Scientist: The target is the sublancin immunity protein SunI-like PH domain-containing protein from Bacillus: MADINVRKSKEYLMIEWQTAEINIPLEDIVDVDGGNNDILEKSDIVKIGKRNERSDYILIRTKKFDYALFTMDKDLLLNKINL

The starting nanobody, numbered sequentially along its chain, is: AVQLQASGGGFVQPGGSLRLSCAASGFGSVILVIGWFRQAPGKEREFVSAIRLLIDKPYYADSVKGRFTISRDNSKNTVYLQMNSLRAEDTATYYCARANPDLIDYPRRPGAYDVWGQGTQVTVSS

The two are predicted to dock like this:
């Protein structure tokens, strides 16, 4: 089963999962956080990826929507978003 | 916990050059904005330069435009400040800082930064 993947162009963070692609303008991103579980209870968070007991998530906050990216390898996604 | 370390200061004659480094370590999140500030004795800390890392967008104080260049090394998790054509009035302690994520749109404001590194001294004198 393919995990969530991210790519970054000069203008967008592109999130890929299965056949779906979501493009987030890099200028809209205000925070990327790899460790806070409290915020998932909010109903306005767009959840992407397969959530299970072994997955973890990255929270991407933007000027428009917040995104939770569920993944088996959080450090890999954080590195792809570019430290 | 996020830690920042500024280095590369020194003594230089007017017209000379120095390159400052800001090394980042100890992260649980992605740093989006790094800023450089400076403070001379008896003066308020003032904005020098900042970079919004995801889009490689630099910001400069008017007093340093054309002389200073901010950049990053993607392989070393380090931000640099190249300082050329240095003047006596550039003498100060220089600090690098990480912006509070909630204040990312205000890179020129010292109050927008929530993690500060130790300073590095730059002295420009004959």
């Amino acid at each position: 089963m393919a995990d969530i993947n991210v790519r970054k162009s000069k203008e967008y963070l592109m999130i890929e999962w299965q056949t779906a692609e979501i493009n987030i303008p890099l200028e809209d991103i205000v925070d990327v956080d790899g460790g806070n579980n409290d915020i998932l209870e909010k109903s306005d968070i767009v959840k992407i990826g397969k959530r299970n007991e072994r997955s973890d998530y990255i929270l991407i906050r933007t000027k428009k929507f917040d995104y939770a990216l569920f993944t088996m390898d959080k450090d890999l996604l954080l590195n792809k978003i570019n430290l | 916990a996020v830690q920042l370390q500024a280095s590369g200061g020194g003594f230089v004659q007017p017209g000379g050059s120095l390159r400052l480094s800001c090394a980042a370590s100890g992260f649980g999140s992605v740093i989006l904005v790094i800023g450089w500030f400076r403070q001379a004795p008896g003066k308020e800390r003032e904005f020098v330069s900042a970079i919004r890392l995801l889009i490689d967008k630099p910001y400069y104080a008017d007093s340093v435009k054309g002389r200073f260049t901010i950049s990053r090394d993607n392989s070393k998790n380090t931000v640099y400040l190249q300082m050329n054509s240095l003047r006596a009035e550039d003498t100060a302690t220089y600090y690098c800082a990480r912006a509070n994520p909630d204040l990312i749109d205000y890179p020129r404001r010292p109050g927008a930064y929530d993690v500060w590194g130790q300073g590095t001294q730059v002295t420009v004198s004959s």

Colleague: All structures and effects here come from computed predictions of the interface, not from measurements.

Scientist: What happens with G28N in the binder's CDR1 and D102I in its CDR3?

Colleague: The pair gives a predicted loss. In the starting design, G28 makes a backbone hydrogen bond with target G34, and D102 forms a salt bridge with target R61. Isoleucine cannot keep that charge pair, but the variant has no reliable placement on the target, and neither substitution can be singled out.

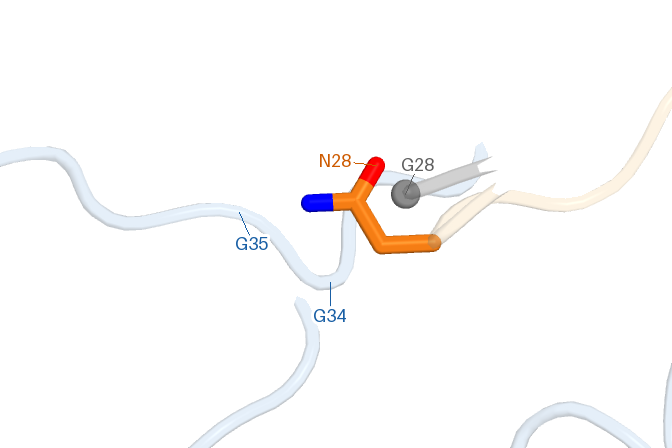
Binder G28N near target G34 and G35, with the old side chain gray, the new one orange and target residues blue. These views use one predicted model apiece and draw its polar contacts as dashes; a bond that most other predictions lack is treated as absent in the text.

Scientist: How about I104L with D105Y, both in CDR3?

Colleague: That is also a predicted loss against the start. Binder I104 rests against target V30, while D105 pairs with target K63. The design reshapes a hydrophobic contact and removes a negative charge at once, so either could be responsible. Its own contacts are too uncertain to describe.

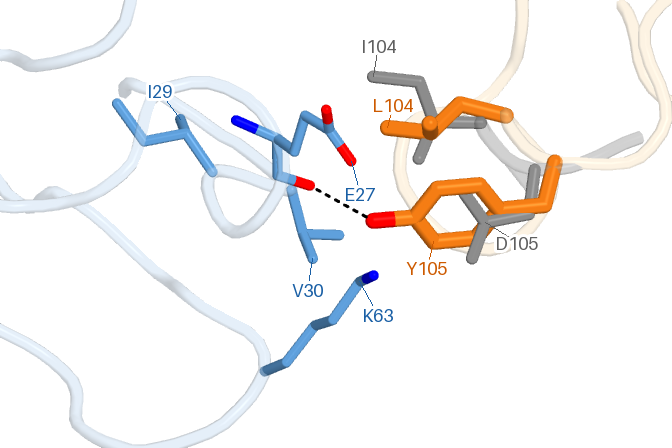
Binder I104L and D105Y with target E27, I29, V30 and K63.

Scientist: And L32Y alone, in CDR1?

Colleague: It brings a predicted loss. Binder L32 lies against the hydrophobic target residues I29 and V30. With tyrosine, no dependable binding arrangement emerges, perhaps because a larger ring with a polar tip fits that patch poorly.

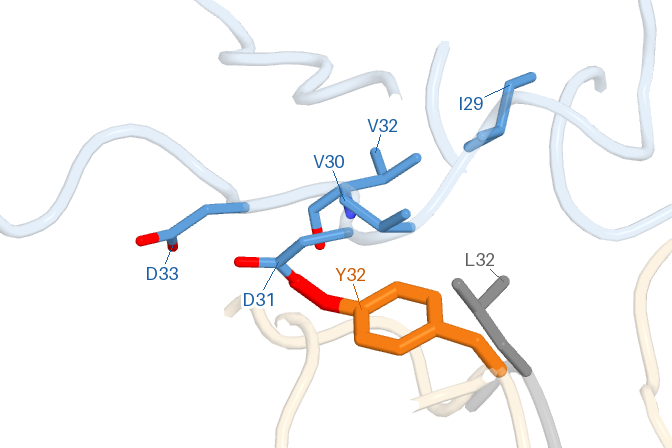
Binder L32Y beside target residues I29 through D33.

Scientist: What do L54E and I55L do in CDR2?

Colleague: Together they produce a predicted loss. Binder L54 touches target I29, and I55 touches target L26 and E27. Putting a charged glutamate on a nonpolar surface could be costly, but the variant's position is uncertain, and the altered branching at 55 may matter too.

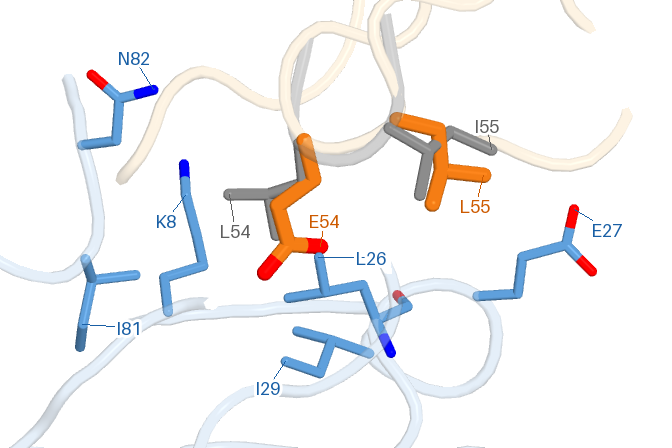
Binder L54E and I55L, laid onto the earlier design's pose, with target K8, L26, E27, I29, I81 and N82.

Scientist: What about G28L in CDR1?

Colleague: The prediction is essentially unchanged, so the starting design remains the baseline. Leucine keeps the backbone hydrogen bond to target G34 and adds some contact with that residue. The bond evidently does not require glycine, though the extra side chain brings no clear benefit.

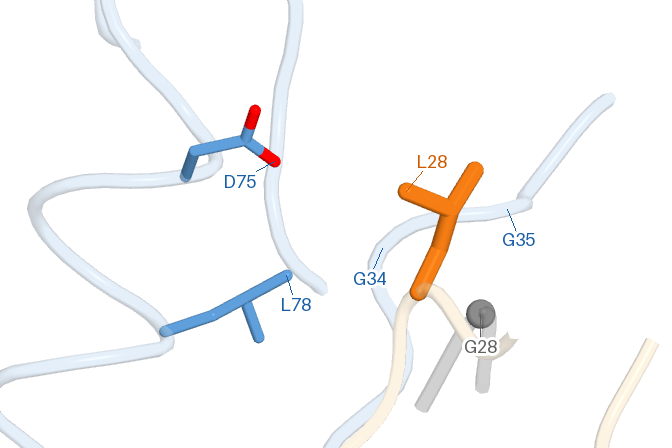
Binder G28L with target G34, G35, D75 and L78.

Scientist: Suppose CDR3 takes P101A and D102P.

Colleague: A predicted loss follows. Binder P101 normally sits against target D31, next to the salt bridge from D102 to target R61. Shifting the proline by one position removes the acid and may change the loop's shape. Without a trustworthy model of this complex, those effects cannot be separated.

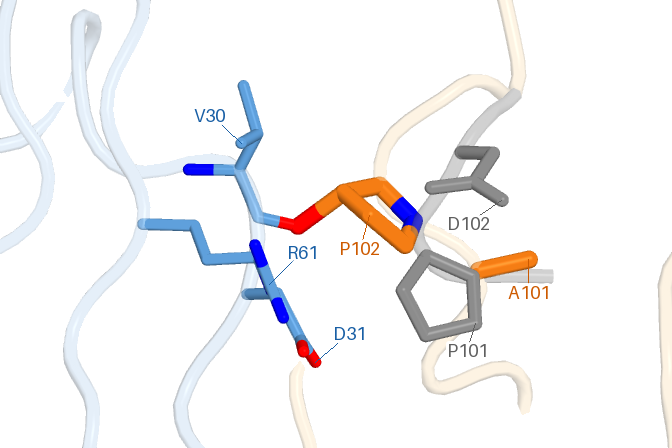
Binder P101A and D102P near target V30, D31 and R61.

Scientist: How does the binder fare with V30I in CDR1?

Colleague: It shows a predicted gain, and this design becomes the baseline. Like valine, isoleucine makes a backbone hydrogen bond with target V32 and nestles against target V32, I81 and N82. Its extra carbon also brings target L78 within reach, which suggests it better fills a largely hydrophobic space between strand and helix. Nearby, binder G28 picks up a backbone hydrogen bond to target G35.

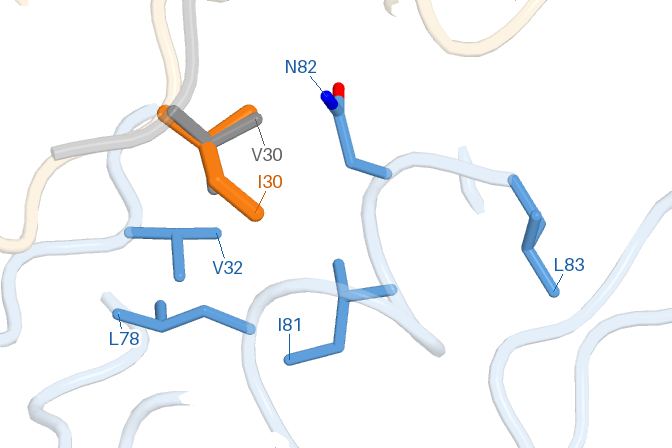
Binder V30I among target V32, L78, I81, N82 and L83.

Scientist: With V30I in place, what does R52W do in CDR2?

Colleague: It causes a large predicted loss. Binder R52 leans on target E27 and donates hydrogen bonds to the backbone of target E27 and I29, despite the like charge of target K63 nearby. The tryptophan design cannot be placed with confidence. A rigid ring with a single donor probably cannot replace arginine's reach and multiple donors.

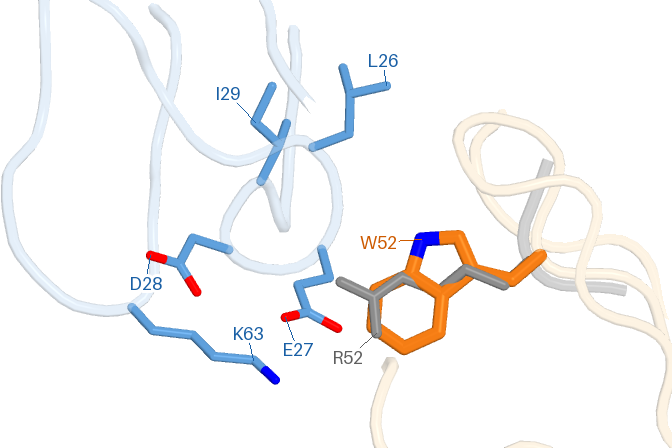
Binder R52W with target L26, E27, D28, I29 and K63.

Scientist: And R52Y, combined with G28K in CDR1?

Colleague: Again the predicted loss is large, and the binding geometry is unresolved. Tyrosine is unlikely to reproduce arginine's hydrogen bonds to the target backbone. Lysine might also disturb binder position 28, which bonds to target G34 and G35 in the baseline, so the blame cannot be assigned.

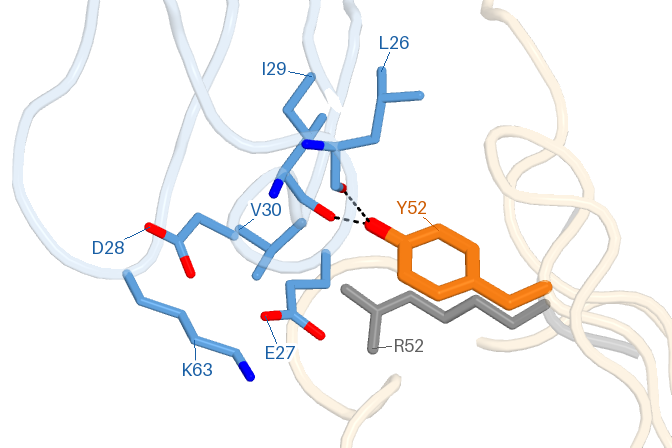
Binder R52Y beside target L26 through V30 and K63.

Scientist: What comes of L54F with I55T in CDR2?

Colleague: This design suffers a large predicted loss. In the baseline, binder L54 meets target L26 and I29, and I55 meets target L26 and E27. One side chain grows while the other becomes smaller and more polar. Either could spoil the fit, and no convincing pose remains to show which.

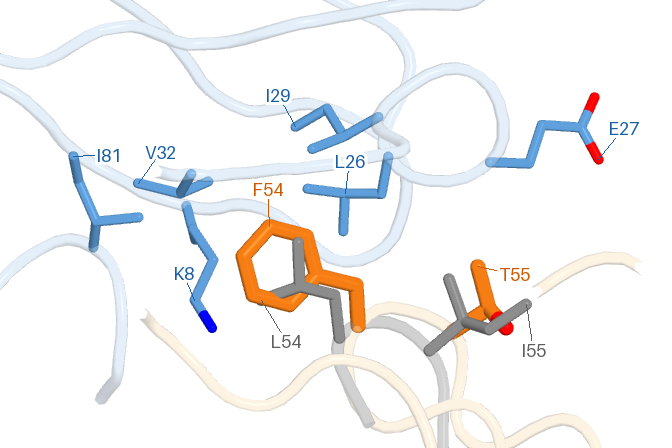
Binder L54F and I55T with target K8, L26, E27, I29, V32 and I81.

Scientist: How about R52L in CDR2 with R109D in CDR3?

Colleague: The result is a large predicted loss, with no settled placement. Leucine removes the positive charge near target K63, but also the side-chain hydrogen bonds to target E27 and I29. Binder R109 has no consistent target contact, making position 52 the likelier cause, although the charge reversal may contribute.

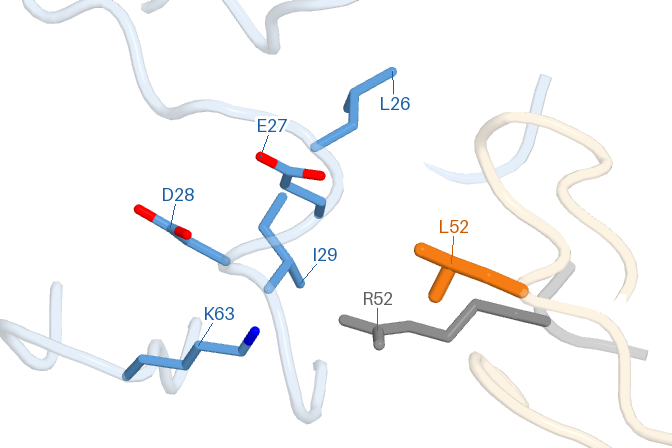
Binder R52L near target L26, E27, D28, I29 and K63.

Scientist: What is the effect of Y106R in CDR3?

Colleague: It is a predicted loss. Neither tyrosine nor arginine holds a steady contact with the target here. The backbone hydrogen bond between binder G28 and target G35 disappears, but the contacts do not explain how the substitution leads to that.

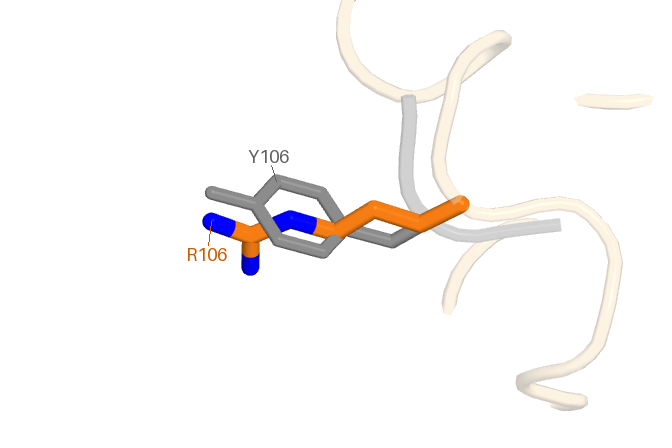
Binder Y106R, with no target residue close enough to be drawn.

Scientist: And I55R by itself, in CDR2?

Colleague: That gives a large predicted loss. The fit of binder I55 against target L26 and E27 gives way to an uncertain complex. Although target E27 might seem a partner for arginine, the result suggests that compact hydrophobic packing matters more at this spot.

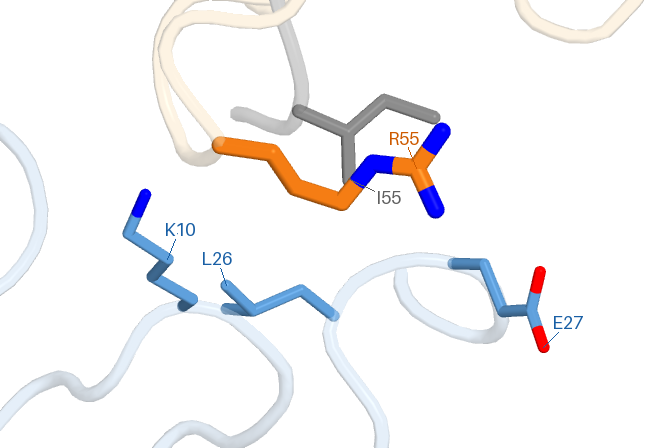
Binder I55R with target K10, L26 and E27.

Scientist: What happens with L53I, in the same loop?

Colleague: There is a predicted gain, so L53I joins V30I in the baseline. Leucine has no persistent target contact, and isoleucine only grazes target N82. That hardly explains the gain. Branching closer to the backbone might help position the loop, but this is conjecture.

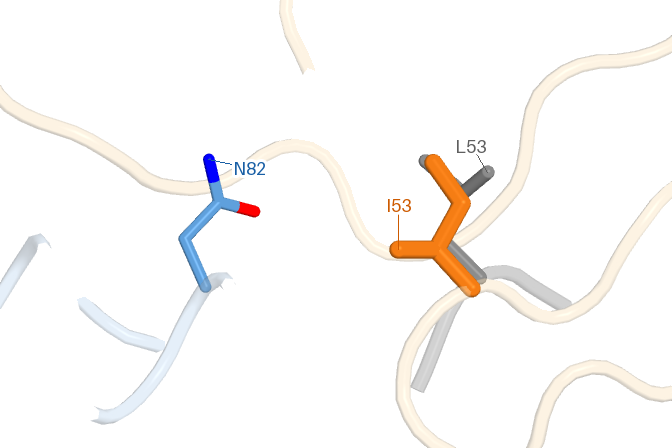
Binder L53I near target N82.

Scientist: What do S29R and L32I do together in CDR1?

Colleague: They yield a predicted gain, and both are carried forward. Binder S29 hydrogen bonds to target D33, whereas arginine lies along D33 and forms salt bridges with both it and target D31. At binder position 32, contact narrows from target I29, V30 and D31 to V30 alone. Matching two acids with a positive side chain is a plausible source of the gain, but neither substitution appears on its own.

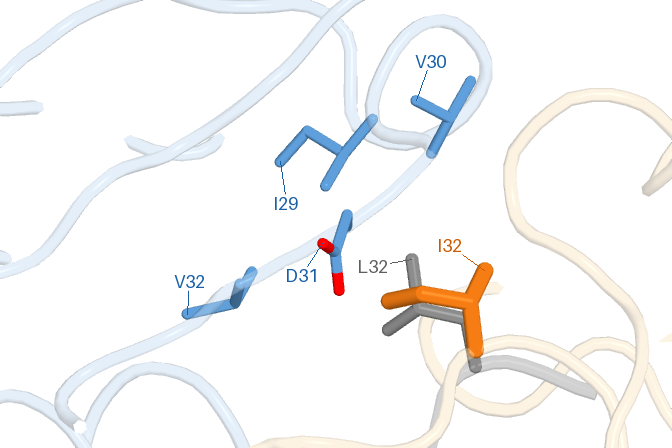
Binder L32I beside target I29, V30, D31 and V32.

Scientist: From that baseline, how about I30K in CDR1 and I53T in CDR2?

Colleague: A large predicted loss results. Lysine keeps the backbone bond to target V32 and still touches target V32, L78 and N82, but loses I81. Threonine gives up the faint contact with target N82, and binder K76 in the framework loses its contacts with target N82 and L83. A charge in the hydrophobic space around position 30 seems unfavorable, though I53T may share the cost.

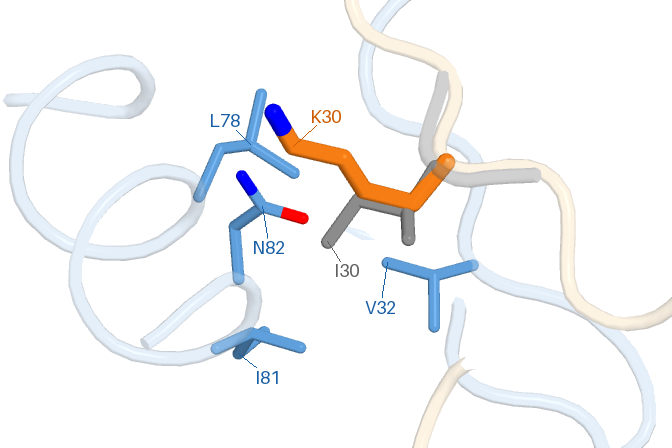
Binder I30K among target V32, L78, I81 and N82.

Scientist: What does D102A do in CDR3?

Colleague: The prediction stays about level, and the baseline keeps D102. Alanine loses the salt bridge with target R61 and makes no lasting contact in its place. That bridge therefore seems to add little here, which cautions against blaming its removal for the earlier paired losses.

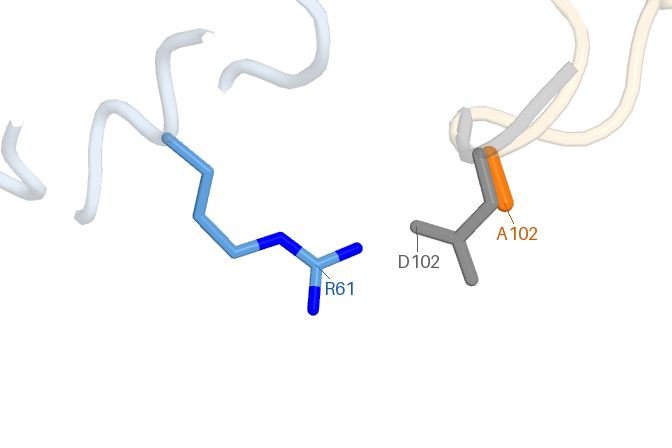
Binder D102A with target R61.

Scientist: And G28T in CDR1 with P101W in CDR3?

Colleague: The combination is a predicted loss. Threonine preserves the backbone bond to target G34, while tryptophan extends proline's contact with target D31 to target V30 and R61 as well. The contacts alone do not explain the loss. Replacing either glycine or proline could change a loop's preferred shape.

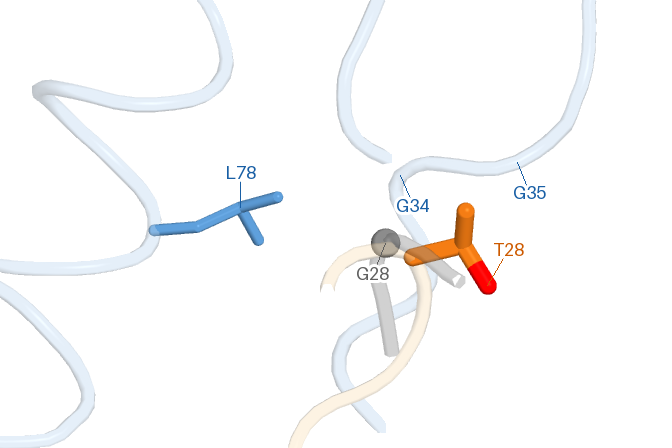
Binder G28T near target G34, G35 and L78.

Scientist: What about P110I in CDR3?

Colleague: It makes no appreciable predicted difference and is not kept. Neither residue engages the target consistently, which fits a tolerant position outside the interface.

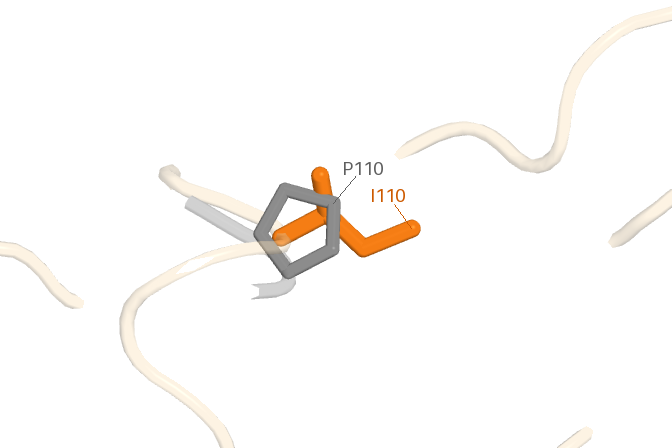
Binder P110I, with no target residue near enough to show.

Scientist: Which design is best overall?

Colleague: The one carrying S29R, V30I, L32I and L53I. It shows a large predicted gain over the start, with moderate confidence in its modelled interface. Its sequence is: AVQLQASGGGFVQPGGSLRLSCAASGFGRIIIVIGWFRQAPGKEREFVSAIRILIDKPYYADSVKGRFTISRDNSKNTVYLQMNSLRAEDTATYYCARANPDLIDYPRRPGAYDVWGQGTQVTVSS

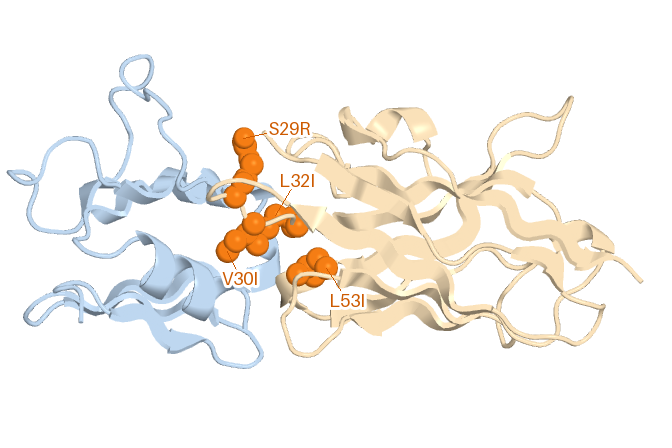
The whole final complex, with the target pale blue, the binder pale orange and side chains that differ from the start as orange spheres.

Scientist: So what does this target want from a binder?

Colleague: The predictions favor a CDR1 that pairs backbone to backbone with the target, through binder positions 28 and 30 and target G34 and V32. Isoleucine suits position 30, where it reaches target L78 and I81. Binder R29 and I32 are favored as a pair, with arginine facing the acidic target D31 and D33 and isoleucine against target V30.

In CDR2, they favor arginine at 52 to hydrogen bond with the backbone of target E27, isoleucine at 53, and the aliphatic L54 and I55 over target L26, E27, I29 and I81. Framework residues R72 and K76 add contacts around target N82 and L83. In CDR3, binder P101, I104 and D105 meet target D31, V30 and K63 respectively, though their separate importance is unresolved. The salt bridge from binder D102 appears dispensable.

The predictions argue against replacing binder R52 or placing tyrosine at 32 or arginine at 55 or 106. Less directly, since the evidence comes from paired substitutions, they also discourage charged side chains at the hydrophobic positions 30 and 54.